The target is S-adenosylmethionine decarboxylase from Deinococcaceae, possibly one domain of it, and the starting design is a 75-residue minibinder. All structures and binding effects here come from computation rather than measurement.

Target: MTGFADYGLAEGGRWVAEIYGCDFATIENLEVVKEAMTTAVVELGSDPATIHSVFHKFEPQGLSGSVMSPVALVTIHTWPEDNASATLDLYFYRSNVNPEAVIRKLTAAFGAQDTDHYHLWRGARRERNADGTLKELPHGGQDK

Starting design: MLEIDISKFKNGSAVKIEDPDPPPRGAATFFAELGKQKYLVFIATTLKGDIYVAVFKLDDIDDEIFSNNEVYKVN

Computed backbone of the complex, before any changes:
């Protein structure tokens, strides 16, 4: 099995992204952000009928929101006034979906000029070598 | 010290909290449960150090959403 060819597909995880230089009008627009995040949750394998979302737009600017399903959760917090920046948190629990492709599409929809993101492996099983030491996990990539 | 009674929030409204020693810009999101009522909570701060808390009641939501995520019980 070439598990590295299917990055992020074997087990669930958390992706954390810091994005900057987004299109100001886009990340200030609650309906646009909600639609983009809902699309991402569907692409992560969610049945649309199970999706719930909550959003709040702060005064004078900025918004927070989460779109959630039994298999995925995407959360955003924006600071349009601070270099049109945002944080994205993505949890996923399906083994046959490429979350990196979904995240890149989502950040492109916001017009991000710079992105830092990290993949945190969660719930990984550790197998043991014959000598009792733990086998090395596959390298989870940080990707810019 | 931040003390918040989430049961008193209007669903989806935010409360501004003054903090004399505010943190730098940041945010947090978490699920909470008080009795049988489930909530989602946003905490966000501004560049000026204001803290906002927004609370949503989660009704008729799929139980698997909660089983797959950390939930804080509130007294």
């Amino acid at each position: 099995m070439t598990g590295f060819a299917d990055y992020g597909l074997a087990e669930g995880g958390r992706w954390v992204a810091e994005i900057y230089g987004c299109d100001f009008a886009t990340i200030e627009n609650l309906e646009v952000v909600k639609e983009a995040m809902t699309t991402a949750v569907v692409e992560l394998g969610s049945d649309p009928a199970t999706i719930h979302s909550v959003f709040h737009k702060f005064e004078p600017q900025g918004l927070s929101g989460s779109v959630m399903s039994p298999v995925a959760l995407v959360t955003i917090h924006t600071w349009p006034e601070d270099n049109a920046s945002a944080t994205l948190d993505l949890y996923f629990y399906r083994s046959n979906v490429n979350p990196e492709a979904v995240i890149r599409k989502l950040t492109a929809a916001f017009g991000a000029q710079d992105t830092d993101h990290y993949h945190l492996w969660r719930g990984a099983r550790r197998e043991r070598n014959a000598d009792g030491t733990l086998k090395e996990l596959p390298h989870g990539g940080q990707d810019k | 010290m931040l003390e918040i009674d989430i049961s008193k929030f209007k669903n989806g409204s935010a409360v501004k909290i003054e903090d004399p020693d505010p943190p730098p810009r940041g945010a947090a999101t978490f699920f909470a449960e008080l009795g049988k009522q489930k909530y989602l909570v946003f905490i966000a701060t501004t560049l000026k150090g204001d803290i906002y808390v927004a609370v949503f009641k989660l009704d008729d939501i799929d139980d698997e959403i909660f089983s797959n995520n950390e939930v804080y019980k509130v007294n």

The binder lays three strands across the target's sheet, from target Val54 and Phe58 to His77 and Trp79, while a helix rests near target Pro70 and Tyr93. Each round mutates the parent sequence, the best binder so far, which changes only where stated.

Should we expect p.Phe42Glu with p.Ile43Leu to boost binding? On the second strand, Phe42 covers target Val54, Ser64, Gly65, Ser66 and His77, while Ile43 grazes His77.

Prediction: No, expect a decline. No reliable pose emerges. Burying a charge in place of the ring is probably costly, though Leu43 may contribute.

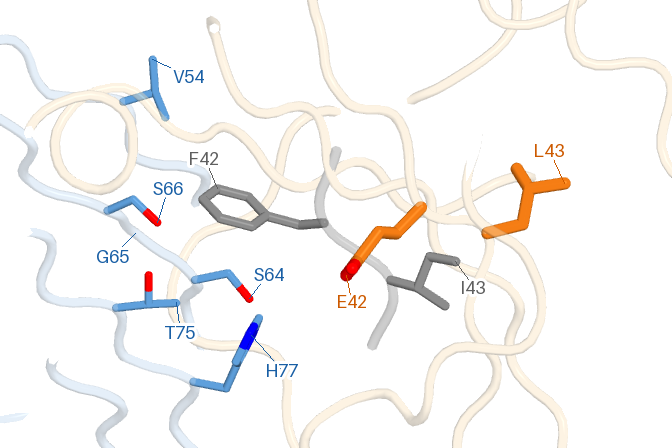
Mutations p.Phe42Glu and p.Ile43Leu, overlaid on the parent's pose near target Val54, Ser66 and His77, with old side chains gray, new ones orange and target residues blue. In every panel, a dashed line is a polar contact in that particular model; a bond that most other predictions lack is treated as absent in the text.

Suppose p.Thr29Met, p.Ala54Tyr and p.Glu64Asp enter together. First-strand Thr29 touches target Thr75 and hydrogen-bonds to His77, third-strand Ala54 meets target His56, and helical Glu64 meets target Pro70. What happens to predicted binding?

Prediction: Modelled binding decreases. The pose is uncertain. Losing threonine's hydroxyl or crowding the sheet could be responsible.

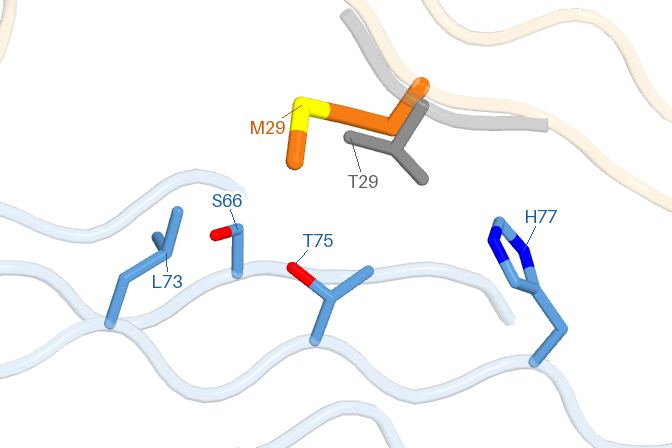
Mutation p.Thr29Met near target Thr75 and His77.

Evaluate the effect of p.Glu3Lys and p.Thr46Arg on predicted affinity. Neither Glu3, in a loop, nor Thr46, on the second strand, has a lasting target contact.

Prediction: Computed affinity increases, and both mutations join the parent sequence. Arg46 lies against target Phe58 and Trp79, hydrogen-bonds to the Thr78 backbone and forms a salt bridge with Glu81. Its reach and charge plausibly explain the gain, although Lys3, still without contacts, is not tested separately.

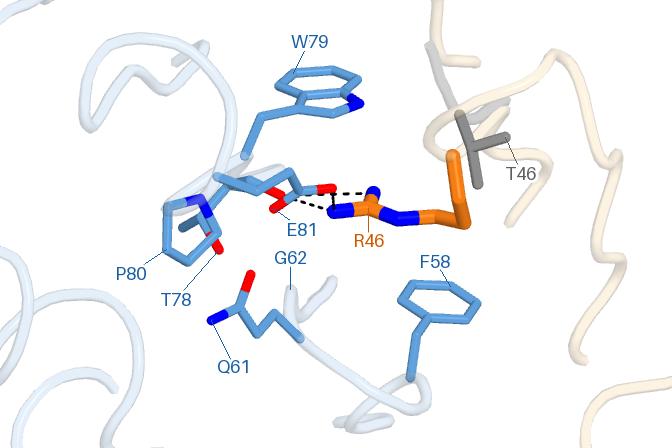
Mutation p.Thr46Arg among target Phe58, Thr78, Trp79 and Glu81.

Predict the outcome of p.Phe42Arg, p.Leu58Ile and p.Asn69Asp on complex formation. Phe42 covers the patch around target Gly65; in the loops, Leu58 brushes target Val54 and Asn69 hydrogen-bonds to target Tyr93.

Prediction: Complex formation is predicted to be strongly disfavoured. No dependable pose is found. A buried charge at 42 is again suspect, but three mutations share the result.

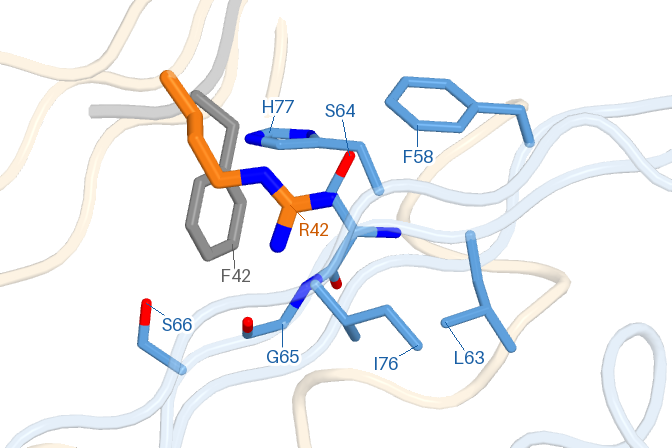
Mutation p.Phe42Arg, overlaid on the parent's pose near target Ser64, Gly65 and His77.

Is the variant with p.Phe42Tyr and p.Asn68Asp a stronger predicted binder than the parent sequence? Phe42 sits on the target's sheet, while helical Asn68 hydrogen-bonds to the target's Pro70 backbone and Tyr93.

Prediction: No, it is modelled as weaker. Its placement is unresolved. The patch under 42 may reject even an added hydroxyl, or aspartate's inability to donate a side-chain hydrogen bond may matter.

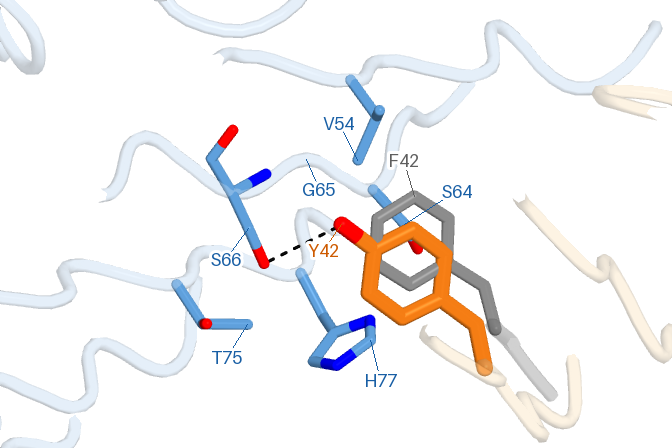
Mutation p.Phe42Tyr near target Val54, Ser66 and His77.

Should we expect p.Ser13Lys to boost binding? Ser13, in a loop, only skims target His56.

Prediction: No, expect essentially no change. Lys13 finds no steady partner, suggesting a peripheral position.

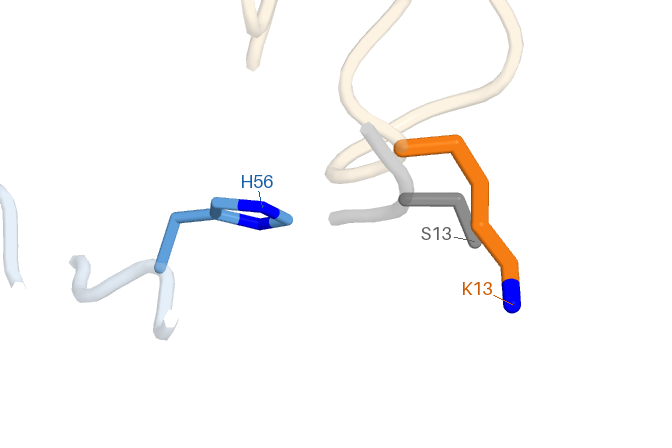
Mutation p.Ser13Lys near target His56.

What happens to predicted binding if p.Ala44Val is introduced? Ala44, on the second strand, rests against target Phe58.

Prediction: Modelled binding increases greatly, and Val44 enters the parent sequence. It still meets Phe58, while binder Ala54 and Phe56 lose touch with target His56. The contacts alone do not explain the gain; valine may fill the space better and favour the strand conformation.

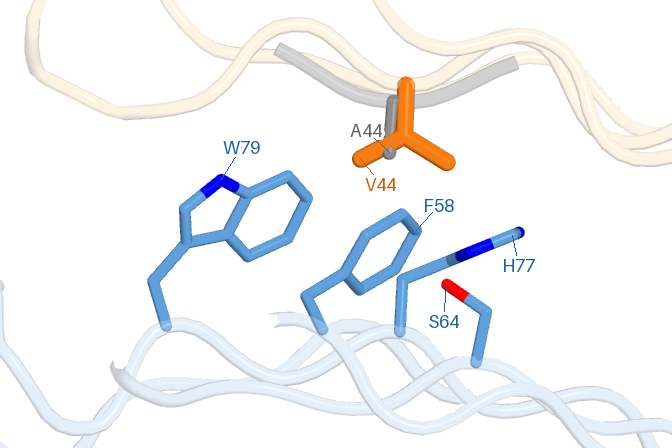
Mutation p.Ala44Val among target Phe58, Ser64, His77 and Trp79.

Evaluate the effect of p.Asp60His on predicted affinity. Asp60 is a loop residue with no persistent target contact.

Prediction: No discernible effect on computed affinity. His60 just reaches target His52, apparently too lightly to matter.

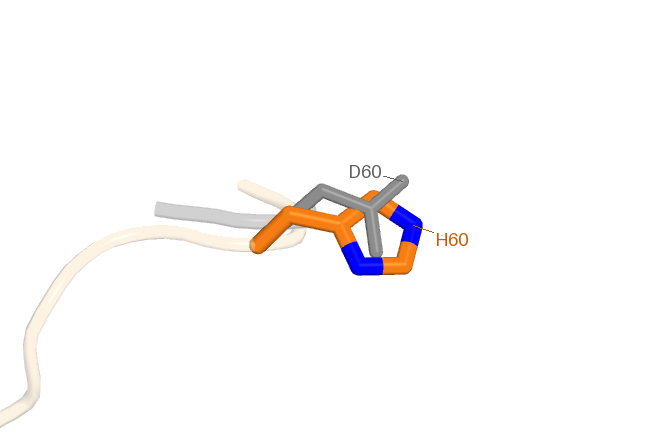
Mutation p.Asp60His, with no target residue close enough to draw.

Predict the outcome of p.Val44Asp on complex formation. Val44 leans on target Phe58.

Prediction: Complex formation is predicted to be disfavoured. Asp44 retains that contact and hydrogen-bonds to target Ser64 and His77, but binder Arg46 leaves Phe58. The new bonds probably cannot repay stripping water from a carboxylate, consistent with a preference for nonpolar filling here.

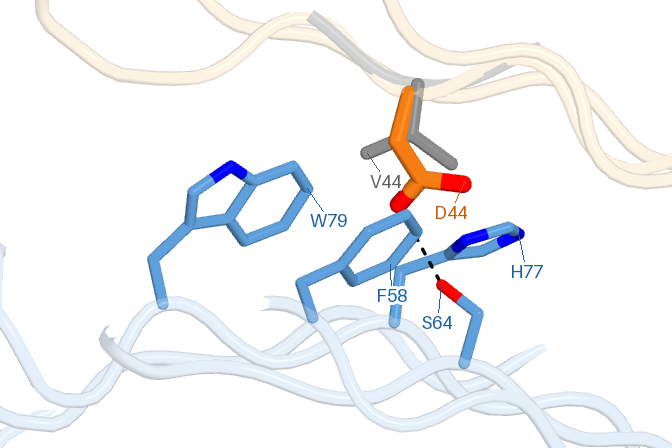
Mutation p.Val44Asp among target Phe58, Ser64 and His77.

Does combining p.Ser13Lys, p.Asp62Pro and p.Ile65Val give a stronger predicted binder? Ser13 skims target His56, loop residue Asp62 touches target Pro70, and helical Ile65 contacts target Met68, Ser69 and Pro70.

Prediction: Yes, it is computed to be stronger, and all three join the parent sequence. Pro62 and Val65 keep the same partners, and Lys13 has none. Since Lys13 alone was neutral earlier, the gain likely comes from proline stiffening the approach to the helix, valine fitting better, or both.

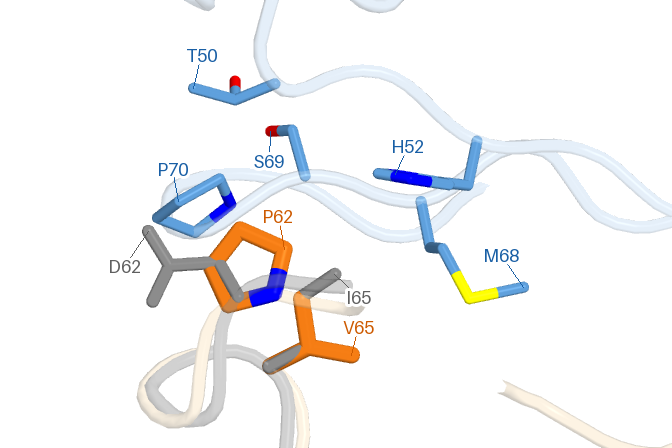
Mutations p.Ile65Val and p.Asp62Pro near target Met68, Ser69 and Pro70.

Should we expect p.Ala27Gln, p.Leu47Asn and p.Asn68Asp to boost binding? First-strand Ala27 meets target His77 and Trp79, loop residue Leu47 meets target Glu81 and Asp82, and Asn68 bonds to the target's Pro70 backbone.

Prediction: No, expect a steep decline. Gln27 adds hydrogen bonds to target His77 and Thr87, and Asp68 to target Tyr91 and Tyr93. However, the Pro70 bond disappears, Asn47 makes only glancing contact, and binder Phe31 and Val65 leave target Met68. The lost fit seemingly outweighs the added bonds.

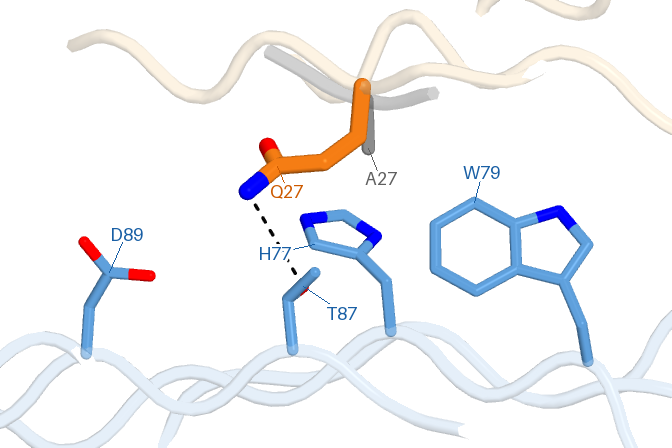
Mutation p.Ala27Gln near target His77, Trp79 and Thr87.

Suppose p.Ala54Val is introduced on the third strand, where Ala54 now lacks a steady contact. What happens to predicted binding?

Prediction: Modelled binding stays about level. Val54 reaches target His56 and Phe58, but binder Phe42 loses target Val54, perhaps an even trade.

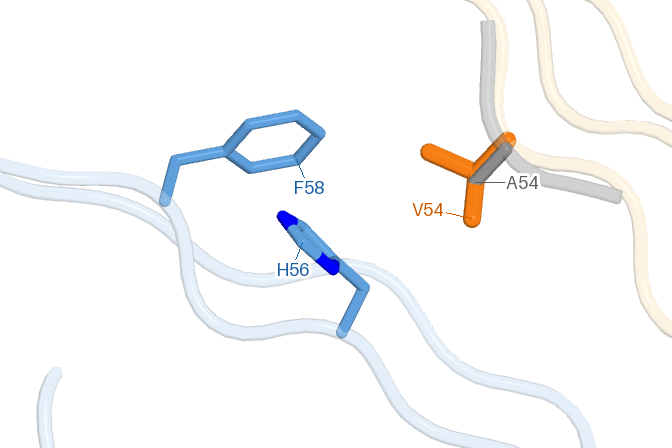
Mutation p.Ala54Val beside target His56 and Phe58.

Evaluate the effect of p.Ala28Asp on predicted affinity. Ala28, on the first strand, has no regular target partner.

Prediction: Computed affinity is essentially unchanged. Asp28 has no partner either, presumably because it faces away from the interface.

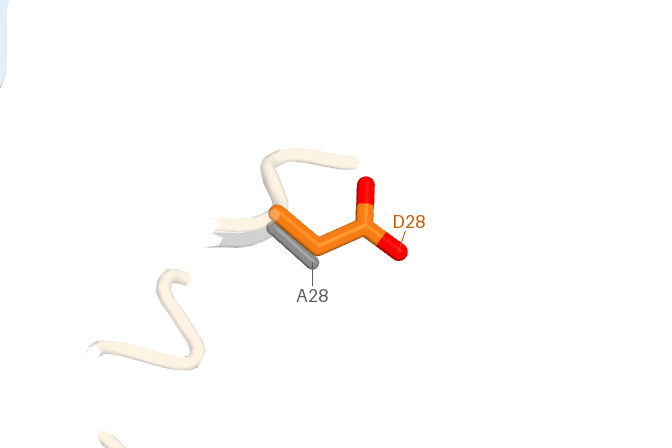
Mutation p.Ala28Asp, with no target residue within drawing range.

Predict the outcome of p.Tyr52Gln on complex formation. Third-strand Tyr52 lies against target Phe58.

Prediction: Complex formation is predicted to be disfavoured. Gln52 still touches Phe58 and hydrogen-bonds to the target's Glu59 backbone, while binder Arg46 loses Phe58. An amide is probably a poorer partner for this ring than another aromatic.

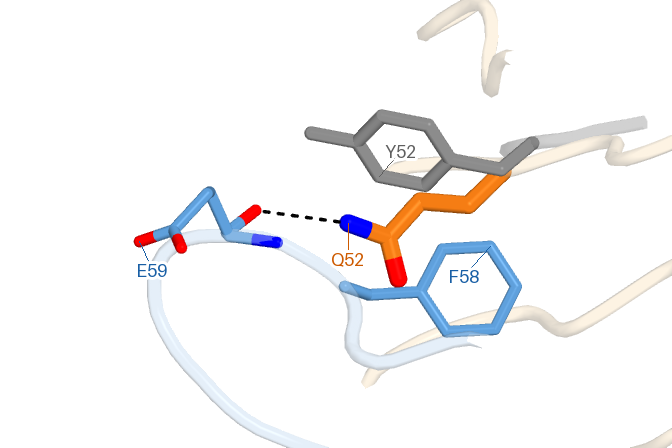
Mutation p.Tyr52Gln beside target Phe58 and Glu59.

Is the variant with p.Glu33Leu and p.Ile43Leu a stronger predicted binder than the parent sequence? Neither strand residue holds a steady target contact.

Prediction: No, it is modelled as much weaker. Neither leucine engages the target, though binder Asn68 trades its bond to target Pro70 for one to Tyr91. Direct contacts offer little explanation; the binder's own sheet may be disturbed.

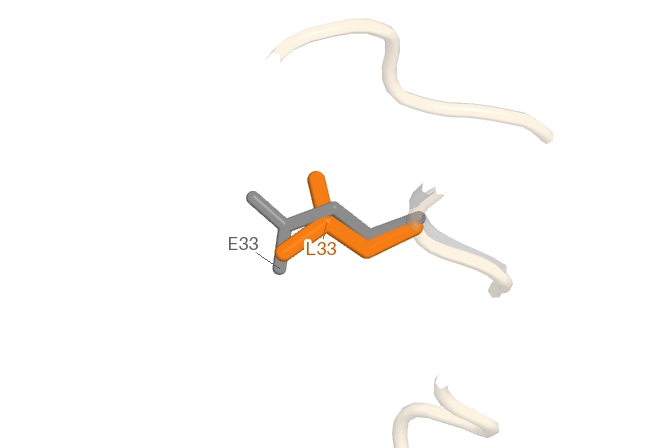
Mutation p.Glu33Leu, with no target residue near enough to show.

Should we expect p.Ile61Asn, p.Val65Thr and p.Asn68Val to boost binding? Loop residue Ile61 touches target His52, Val65 covers target Met68 through Pro70, and Asn68 holds target Pro70 and Tyr93.

Prediction: No, expect a sharp decline. The binder shifts: Asn61 and Val68 have no stable contacts, Thr65 only brushes target His52, and binder Pro62 and Glu64 leave Pro70. Exchanging polar and nonpolar character at these positions likely unseats the helix.

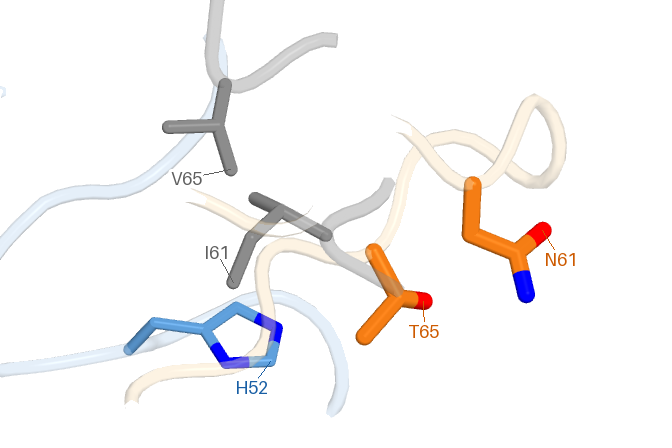
Mutations p.Val65Thr and p.Ile61Asn near target His52, with the old binder overlaid on the new pose.

What happens to predicted binding if p.Leu40Phe is introduced? Second-strand Leu40 contacts target Val54.

Prediction: Modelled binding decreases. Phe40 additionally reaches target Ser66 and Met68, but binder Thr29 loses target Thr75 and His77, and binder Ala27 loses target Trp79. The larger ring may prop the first strand away.

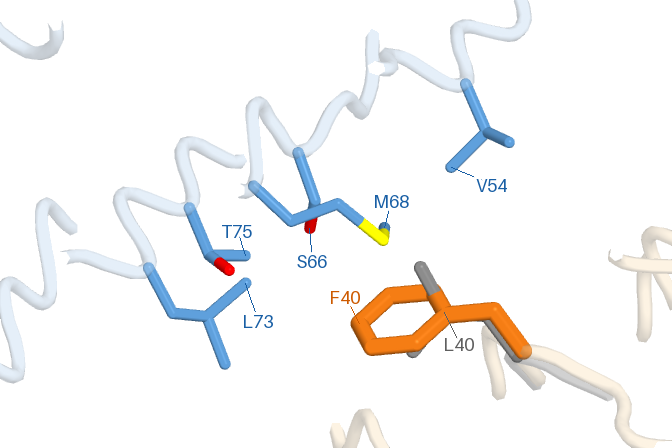
Mutation p.Leu40Phe among target Val54, Ser66 and Met68.

Evaluate the effect of p.Thr45Trp on predicted affinity. Second-strand Thr45 hydrogen-bonds through its backbone to target Trp79.

Prediction: Computed affinity decreases. The backbone bond survives and the indole gains no contact, while binder Arg46 loses target Phe58. Threonine may better hold the strand that positions the arginine.

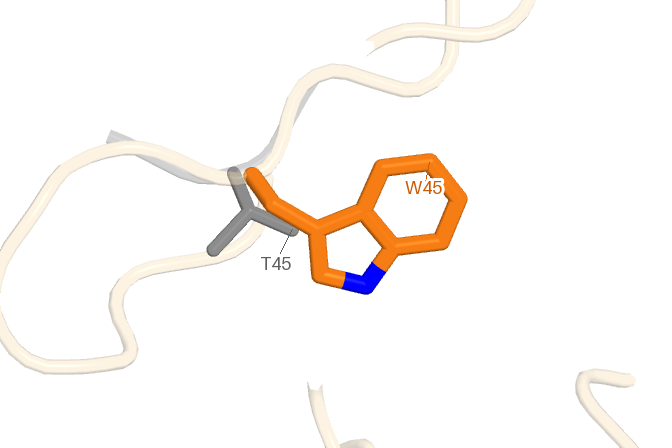
Mutation p.Thr45Trp, with no target residue close enough to draw.

The best design overall carries p.Glu3Lys, p.Ser13Lys, p.Ala44Val, p.Thr46Arg, p.Asp62Pro and p.Ile65Val. It is predicted to bind far better than the start, with a confidently modelled interface.

Final design: MLKIDISKFKNGKAVKIEDPDPPPRGAATFFAELGKQKYLVFIVTRLKGDIYVAVFKLDDIPDEVFSNNEVYKVN

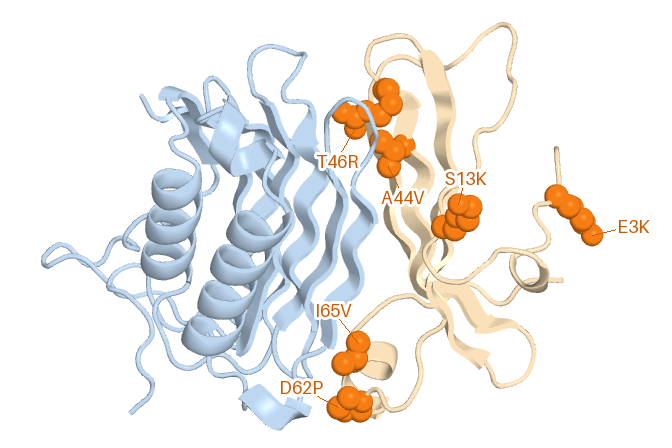
The final complex, with the target pale blue, the binder pale orange and side chains that differ from the start as orange spheres.

For this target, the predictions favour a closely fitted nonpolar centre: binder Phe42 over target Gly65 and its neighbours, leucine at 40, and a small branched valine at 44 with aromatic Tyr52 against target Phe58. Around it, they favour a long cation at binder position 46 reaching target Trp79 and Glu81, supported by Thr45, with compact Ala27 and Thr29 at target His77. Near target Pro70, they favour binder Pro62, nonpolar Ile61 and Val65, and a hydrogen-bond donor at 68. The evidence for 27, 29, 42, 46 and the residues from 61 to 68 comes from combined mutations and is less certain.

The predictions argue against charge at 42 or 44, bulky rings at 40 or 45, and new hydrogen bonds that cost existing packing. They also advise care at strand positions 33 and 43, even though these make no steady contact with the target.